Target, a polyketide cyclase from Pseudomonadota: MAKVEYSAVVDGGAERVWDVLKRFGKISQWHPAIPQSVIEDGQPDGLVGCIRRLTLQDGAILREQLLSIDAVNLQFSYRFVEAPLPVDNYVLTVRLIPLTGKDETVILWSATFDTREPDPAGQWTSTIESLIVGGHESLQVYLNQTATA

Starting binder, a nanobody (VHH): QVQLVESGGGLVQPGGSLRLSCAASGFPSKNLTRAWFRQAPGKEREGVSWLIGRRDIPTYVDSVKDRFTISRHNANNTVYLQMNMLKPEDTAIYYCAAAWFFGLSPDRSRADYWGQGTQVTVSS

Predicted starting complex, target first:
């Protein structure tokens, strides 16, 4: 089992950050790798078990199922249902920690997965890490652009 | 806006060397997979070399292994392709590219961002 963990600050209060991330089917509004996102089968966005179908910039399809969402603890998790990567059992958990007395939030990104073939160089770990970090940075850009000052 | 700009192409004799550069700006992340592709006359564009993900894991197709070296200069986010022992079959337009997911996908033909290309000609 491979694991990627990344934690970093965003300039934004946790309520605002949560509002963006909890809209599971709206990831294309803030993630530049994902020009199109839709919740499959007309299910309510944020219903546990709903699947977001993502069209990536190169036309590949990524389908992700929401496994848990906890608005009290500001945490959610999802798995790959269908992915253009040679990994299995992928689960990503996202947790927000408000910084006391600041308009800032720590985001903990934690992914676990299995590679279909041995990966001694860690190329799939490296790829997953890049996606997580890129997503975090893209979220910061979005928060800056939508700030209400 | 993402921009990738190649430079360093030219005419070289067989056995010679060239170093291609790819300047990048406007990326939403500094740690996307960076890659070089090439397209020879009458052929489909093919991948040549990749720096896979945040850890810059270098990968090469068999035909260029041990002759080409991919690297990145972090200060300016420029990626290089050092090409040694060049052969006439290396003649192509070389493109730099960047990708979120598919630096090592089985088809290796996919990228999210592309440069305009630089010509490399290997002939006596």
């Amino acid at each position: 089992m491979a694991k990627v963990e990344y934690s970093a600050v965003v300039d934004g209060g946790a309520e605002r950050v949560w509002d963006v991330l909890k809209r599971f089917g709206k990831i294309s509004q803030w993630h530049p790798a994902i020009p199109q996102s839709v919740i499959e089968d007309g299910q309510p966005d944020g219903l546990v078990g709903c699947i977001r179908r993502l069209t990536l910039q190169d036309g590949a399809i990524l389908r992700e199922q929401l496994l848990s969402i906890d608005a009290v603890n500001l945490q959610f998790s999802y798995r790959f249902v269908e992915a253009p990567l040679p990994v299995d059992n992928y689960v990503l958990t996202v947790r927000l920690i408000p910084l006391t007395g600041k308009d800032e939030t720590v985001i903990l990104w934690s992914a676990t997965f299995d590679t279909r073939e041995p990966d001694p160089a860690g190329q799939w770990t490296s790829t997953i890490e890049s996606l997580i970090v890129g997503g975090h940075e893209s979220l910061q850009v979005y928060l800056n652009q939508t700030a209400t000052a | 806006q993402v921009q990738l700009v190649e430079s360093g192409g030219g005419l070289v004799q067989p056995g010679g060397s060239l170093r291609l550069s790819c300047a990048a700006s406007g990326f939403p992340s500094k740690n996307l997979t960076r890659a070089w592709f090439r397209q020879a006359p009458g052929k489909e564009r093919e991948g040549v070399s990749w720096l896979i993900g945040r850890r810059d894991i270098p990968t090469y197709v068999d035909s260029v292994k041990d002759r080409f070296t991919i690297s990145r200069h972090n200060a300016n986010n420029t990626v290089y392709l050092q090409m040694n022992m060049l052969k006439p079959e290396d003649t192509a337009i070389y493109y730099c590219a960047a990708a979120w997911f598919f630096g090592l996908s089985p088809d290796r033909s996919r990228a999210d961002y592309w440069g305009q290309g630089t010509q490399v000609t290997v002939s006596s």

The target site combines a helical stretch, Q123 to S138, with loops around P32, D58 and P84. Numbering runs sequentially along each chain and follows no antibody scheme. Every structure and binding outcome here comes from computation, with nothing measured experimentally. Each variant adds two binder mutations to the parent, the best design so far.

## Variant 1

Q: Binder P28 rests against target P32, while P106 has no steady contact. What follows from P to I at position 28 and P to Y at position 106?

A: Predicted binding is improved, and both mutations carry forward. I28 only grazes target S138 and Y106 has no steady partner, so the contacts do not explain the gain.

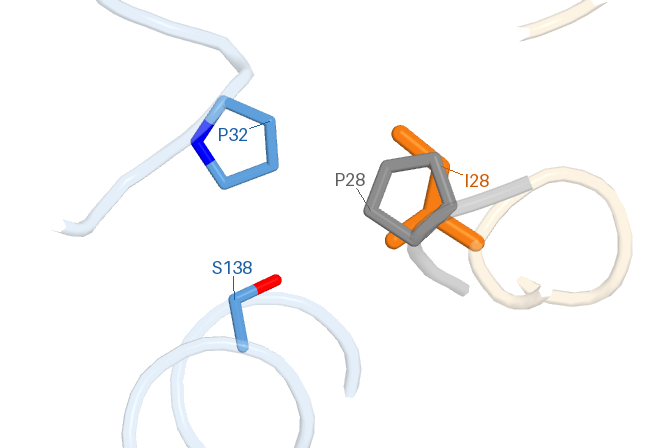
P to I at position 28, with the old side chain gray, the new one orange, and target P32 and S138 blue. Throughout, dashed lines are the polar contacts of just the one model drawn; the discussion ignores those that don't recur across predictions.

## Variant 2

Q: Binder N31 hydrogen-bonds to target S130 and E137 and lies against V133 and G134. Binder D112 touches target Q57, near the like-charged D58. How do N to G at position 31 and D to S at position 112 fare?

A: Predicted affinity falls, so the parent stays. S112 hydrogen-bonds to target Q57, but G31 keeps only the backbone bond to target S130. Losing the asparagine side chain probably outweighs any relief of charge repulsion.

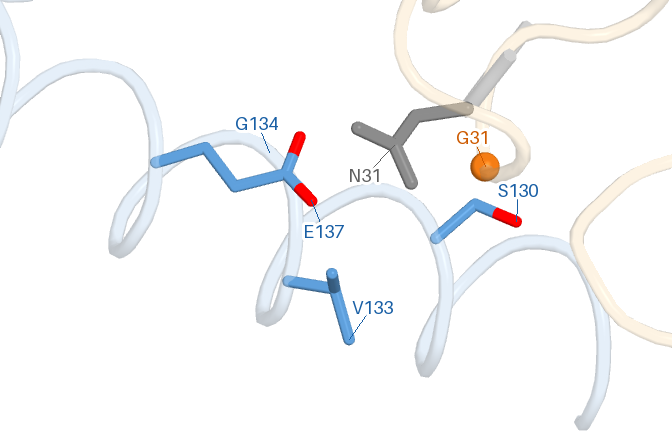
N to G at position 31, beside target S130, V133, G134 and E137.

## Variant 3

Q: Binder N31 holds the target helix, and I52 contacts target Q123, with a backbone hydrogen bond to S126. What if N to G at position 31 accompanies I to L at position 52?

A: Predicted affinity is far lower, and neither is kept. L52 preserves those contacts, but G31 merely brushes the helix. Losing even the backbone bond to target S130 may deepen the penalty.

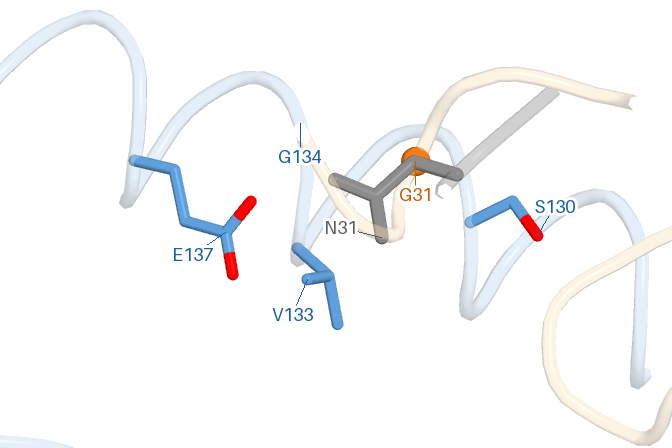
N to G at position 31, with target S130, V133, G134 and E137.

## Variant 4

Q: Binder R110 touches target D58 and hydrogen-bonds to its backbone, while D112 meets target Q57. What comes of R to Q at position 110 and D to Y at position 112?

A: The pair is predicted to be neutral, and the parent stays. Q110 still touches target D58, Y112 skims target Q57, and binder W100 gains a backbone hydrogen bond to Q57. Gains and losses may cancel.

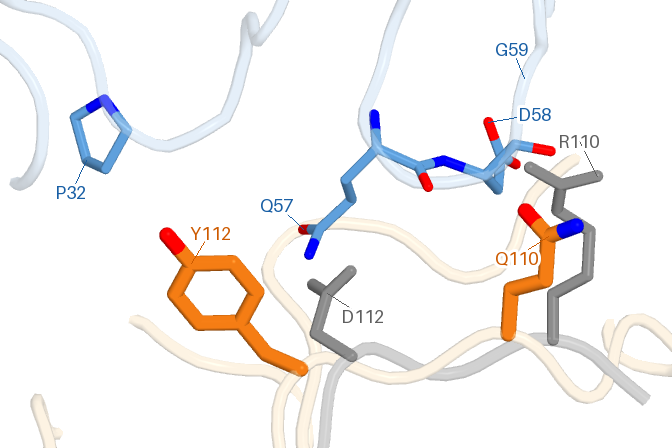
R to Q at position 110 and D to Y at position 112 near target Q57 and D58, with the old binder overlaid on the new pose.

## Variant 5

Q: Binder G53 lightly touches target S126, T127 and S130, as G103 does target P84, L85 and W124. What happens with G to R at both positions 53 and 103?

A: The pair is predicted to be severely damaging and is dropped. No reliable pose emerges. Arginine may be too bulky at either spot, or the loops may need glycine's backbone freedom.

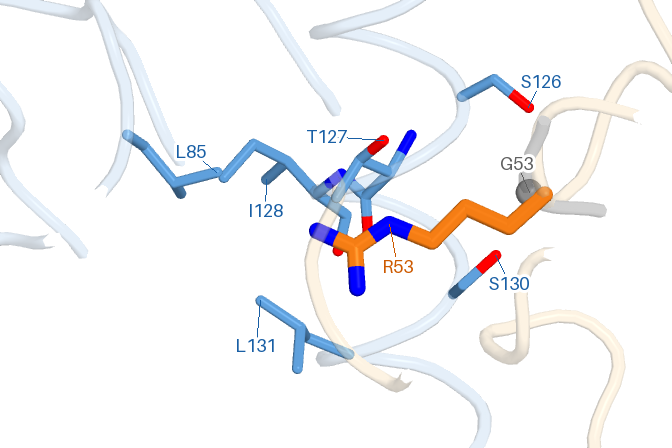
G to R at position 53, overlaid on the parent's pose near target S126, T127 and S130.

## Variant 6

Q: Binder N31 bonds to the target helix, and F101 nestles against target L56, P84, L85 and L131. What about N to L at position 31 with F to G at position 101?

A: Predicted binding is greatly reduced, so the parent stands. The binder cannot be placed with confidence, plausibly because a polar anchor and a hydrophobic one vanish together.

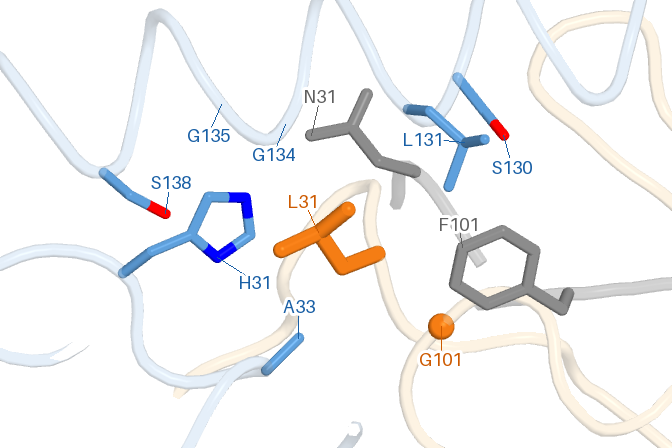
N to L at position 31 and F to G at position 101, with target A33, S130, L131 and G134.

## Variant 7

Q: Binder R55 lies along target T125 and S126 and forms a salt bridge with E129. Binder Y113 grazes target Q57. How do R to E at position 55 and Y to N at position 113 compare with the parent?

A: Predicted affinity is lower, and both are discarded. N113 has no steady contact, and E55 puts a negative charge beside target E129. Repulsion likely loosens the hold on the helix, where several backbone hydrogen bonds disappear.

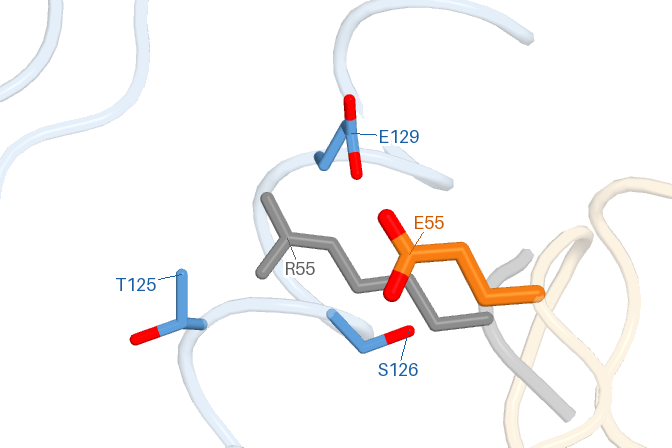
R to E at position 55, beside target T125, S126 and E129.

## Variant 8

Q: Binder W100 sits against target P32, A33, L131 and G134, and F102 against target Q123 and W124. What do W to A at position 100 and F to M at position 102 do?

A: Predicted affinity falls sharply, and the parent remains. The pose shifts, A100 has no stable partner, and M102 meets target A33. Alanine probably cannot span loop and helix as tryptophan does, though either mutation could contribute.

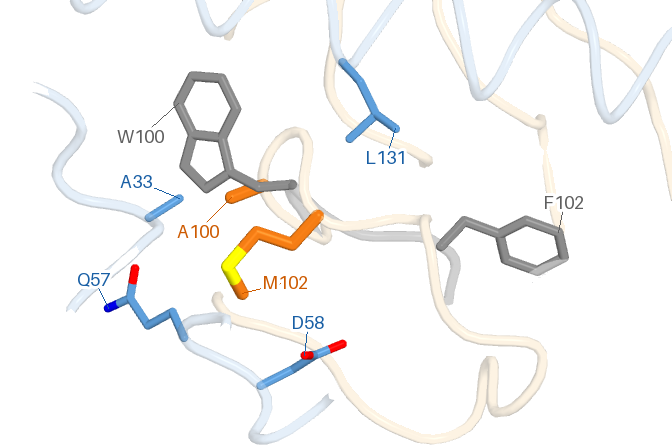
W to A at position 100 and F to M at position 102 near target A33 and L131, with the old binder overlaid on the new pose.

## Variant 9

Q: Binder L104 touches target P86 and bonds backbone to backbone with P84. Binder A111 has no steady contact. What results from L to M at position 104 and A to D at position 111?

A: The pair is predicted to be deleterious and is not kept. The binder shifts, M104 loses its hold, and D111 only brushes target P32. Releasing the target's P84 loop may account for the decline.

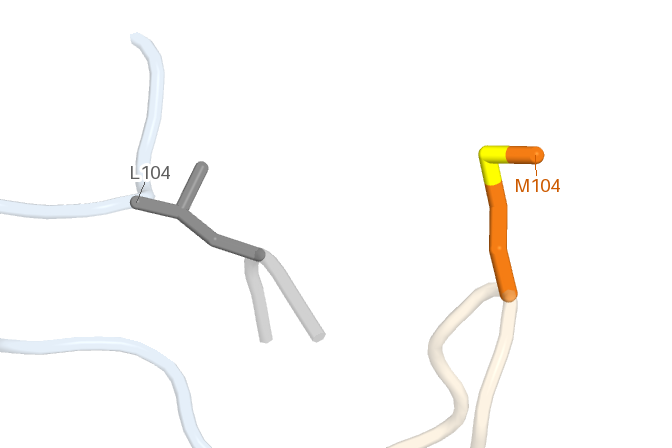
L to M at position 104, with the old binder overlaid on the new pose and no target residue close enough to draw.

## Variant 10

Q: Binder I52 contacts target Q123 and S126, while G103 skims target P84, L85 and W124. Where do I to V at position 52 and G to L at position 103 lead?

A: Predicted binding is reduced, leaving the parent in place. V52 retains the same contacts, and L103 grazes target D58 and P84. Contacts explain little here, though leucine may constrain the binder loop.

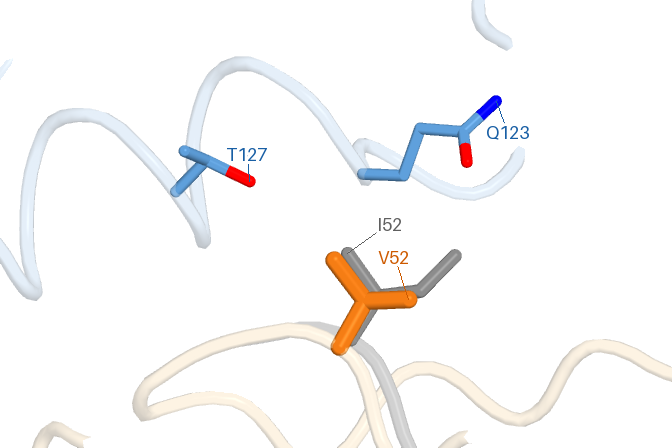
I to V at position 52, beside target Q123 and T127.

## Variant 11

Q: Binder S105 brushes target D58 and P84, and R110 bonds to the backbone of target D58. What is the effect of S to L at position 105 and R to K at position 110?

A: Predicted affinity falls, and neither carries forward. K110 reproduces arginine's contacts, while L105 just reaches target W124. Replacing the small polar serine seems the likelier cause, but it is not tested alone.

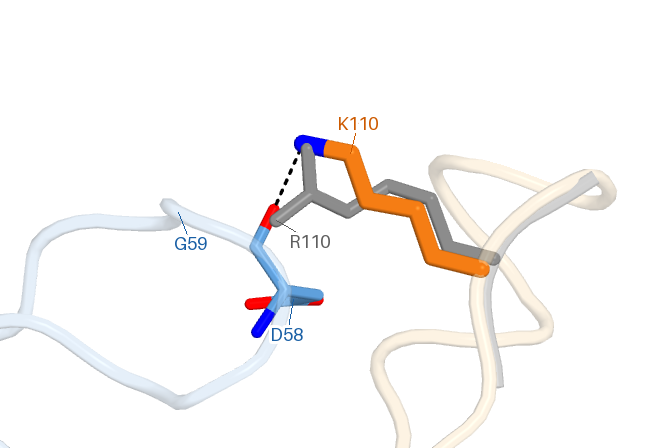
R to K at position 110 near target D58 and G59, with the old binder overlaid on the new pose.

## Variant 12

Q: Binder N31 hydrogen-bonds to target S130 and E137, and Y113 skims target Q57. How do N to D at position 31 and Y to L at position 113 fare?

A: They are predicted to be damaging, so the parent stays. In a shifted pose, L113 touches target D58, and D31 meets target S130 without either hydrogen bond. Aspartate lacks asparagine's side-chain donor and may be repelled by target E137.

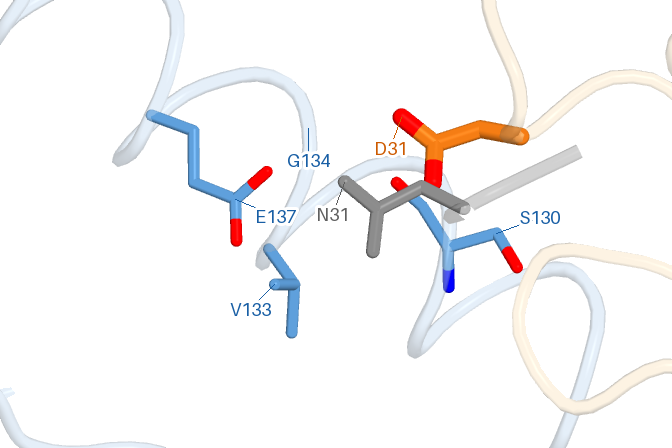
N to D at position 31, beside target S130, V133, G134 and E137.

## Variant 13

Q: Binder I52 meets target Q123 and S126, and R110 meets target D58. What happens with I to R at position 52 and R to K at position 110?

A: Predicted affinity rises, making this the parent. R52 keeps the earlier contacts, adds a hydrogen bond to target Q123 and reaches W124. K110 touches target D58 without the backbone bond. Arginine's reach and polar tip at position 52 plausibly supply the gain.

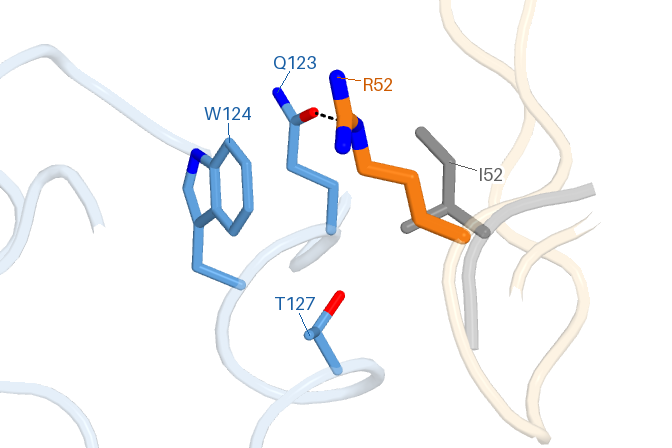
I to R at position 52, beside target Q123, W124 and T127.

## Variant 14

Q: Binder L32 has no steady contact, and F101 now lies against target L56, P84 and L85. What follows from L to F at position 32 and F to P at position 101?

A: The pair is predicted to be beneficial, and both carry forward. F32 has no steady partner, while P101 settles against target A33 and L131. Binder W100 gains contact with target H31 and a hydrogen bond to the S130 backbone, and binder Y106 reaches target P86. Proline may shape CDR3, the third binding loop, to seat its neighbours, although F32 could help indirectly.

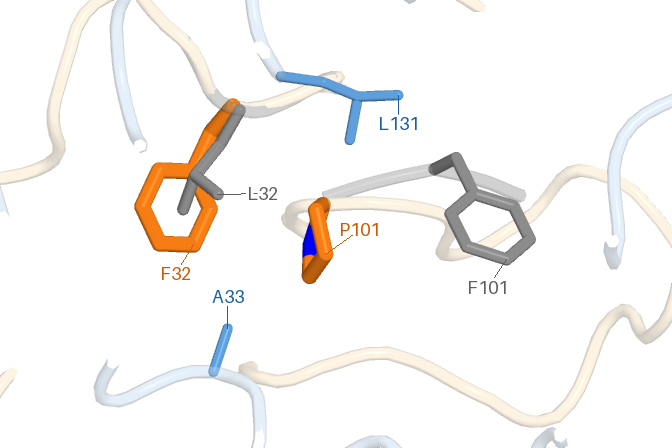
F to P at position 101 and L to F at position 32, with target A33 and L131 and the old binder overlaid on the new pose.

## Variant 15

Q: Binder S29 grazes target E137, and R52 engages target Q123, W124 and S126. What comes of S to D at position 29 and R to I at position 52?

A: Predicted affinity is higher, and this becomes the parent. D29 sits near the like-charged target E137, and I52 gives up arginine's extra contacts, so the local changes do not explain it. New packing elsewhere may compensate, including binder N31 on target V133 and binder F102 on target T127.

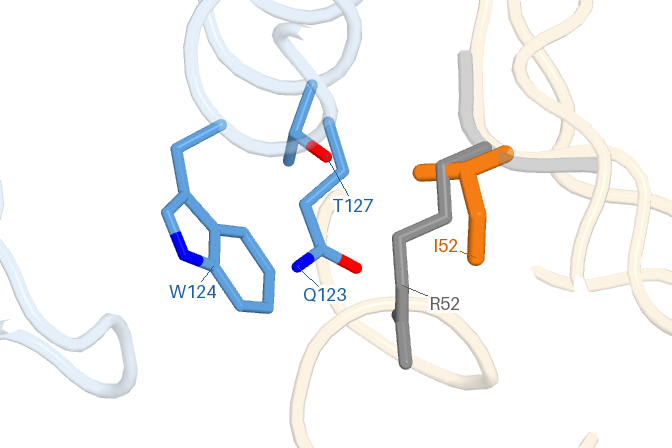
R to I at position 52, beside target Q123, W124 and T127.

## Variant 16

Q: Binder P101 rests on target A33 and L131, and G103 brushes target D58. What do P to Q at position 101 and G to N at position 103 do?

A: Predicted binding is strongly reduced, and both are dropped. Q101 contacts target S130 and L131, and N103 meets target D58. Binder W100 loses its contact with target H31 and its hydrogen bonds to Q57 and S130, suggesting an altered loop shape.

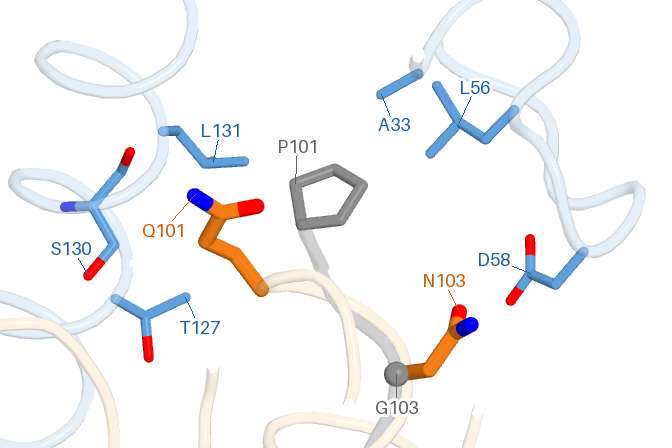
P to Q at position 101 and G to N at position 103, with target A33, D58, S130 and L131.

## Variant 17

Q: Binder R54 lies across target E129, S130 and V133, with backbone hydrogen bonds to S126 and S130. Binder G103 skims target D58. What about R to H at position 54 with G to S at position 103?

A: Predicted affinity is much lower, so the parent stays. H54 retains arginine's contacts and S103 still skims target D58, yet binder W100 loses the same interactions as in variant 16. Both variants replace G103, which suggests, without proving, that this glycine helps position W100.

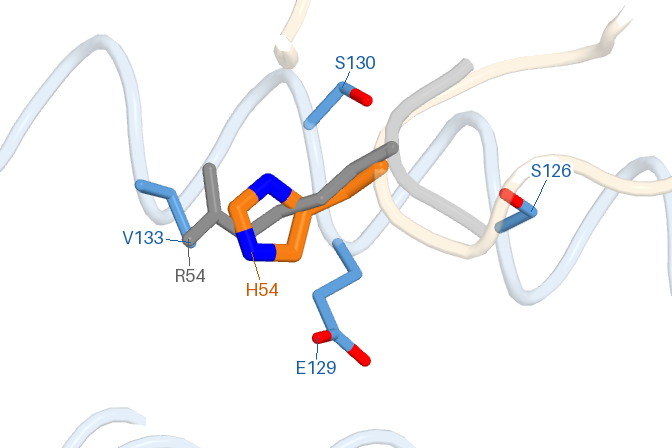
R to H at position 54, beside target S126, E129, S130 and V133.

## The resulting design

Variant 15 is the best overall, with a confidently modelled interface and far higher predicted affinity than the start. It carries P to I at position 28, S to D at 29, L to F at 32, F to P at 101, P to Y at 106 and R to K at 110.

Final sequence: QVQLVESGGGLVQPGGSLRLSCAASGFIDKNFTRAWFRQAPGKEREGVSWLIGRRDIPTYVDSVKDRFTISRHNANNTVYLQMNMLKPEDTAIYYCAAAWPFGLSYDRSKADYWGQGTQVTVSS

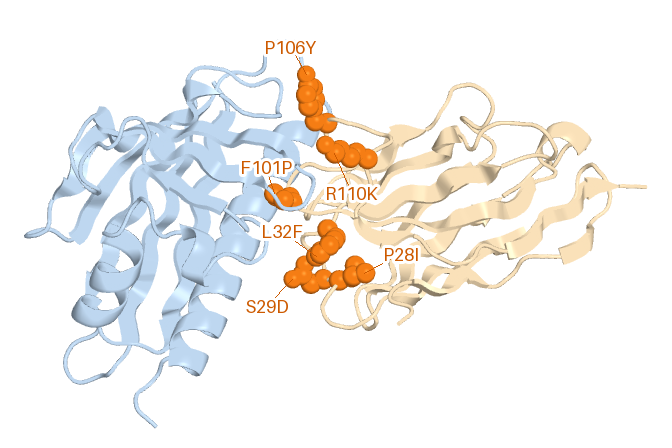
The final complex, with the target pale blue, the binder pale orange, and side chains that differ from the start as orange spheres.

## What this target wants

Mutations come in pairs, so preferences at single positions are inferences. Along the target helix, the predictions favor a neutral hydrogen-bonding amide at binder position 31, facing target S130 and E137, and a positive side chain at 55, facing target E129. Binder I52 and R54 add packing and backbone hydrogen bonds, and arginine is also accommodated at 52.

In CDR3, they favor a large aromatic at 100, proline at 101 and glycine at 103. In the final model, the rings of binder F102 and Y106 cover the hydrophobic patch around target P84 and L85. Binder positions 110 and 112, beside target Q57 and D58, appear more permissive.

The predictions argue against acidic residues at binder positions 31 and 55, stripping the side chains at 31, 100 or 101, and adding bulk at 53 or 105. Every variant that replaces G103 has lower predicted affinity, so a residue that scarcely meets the target may still be worth preserving.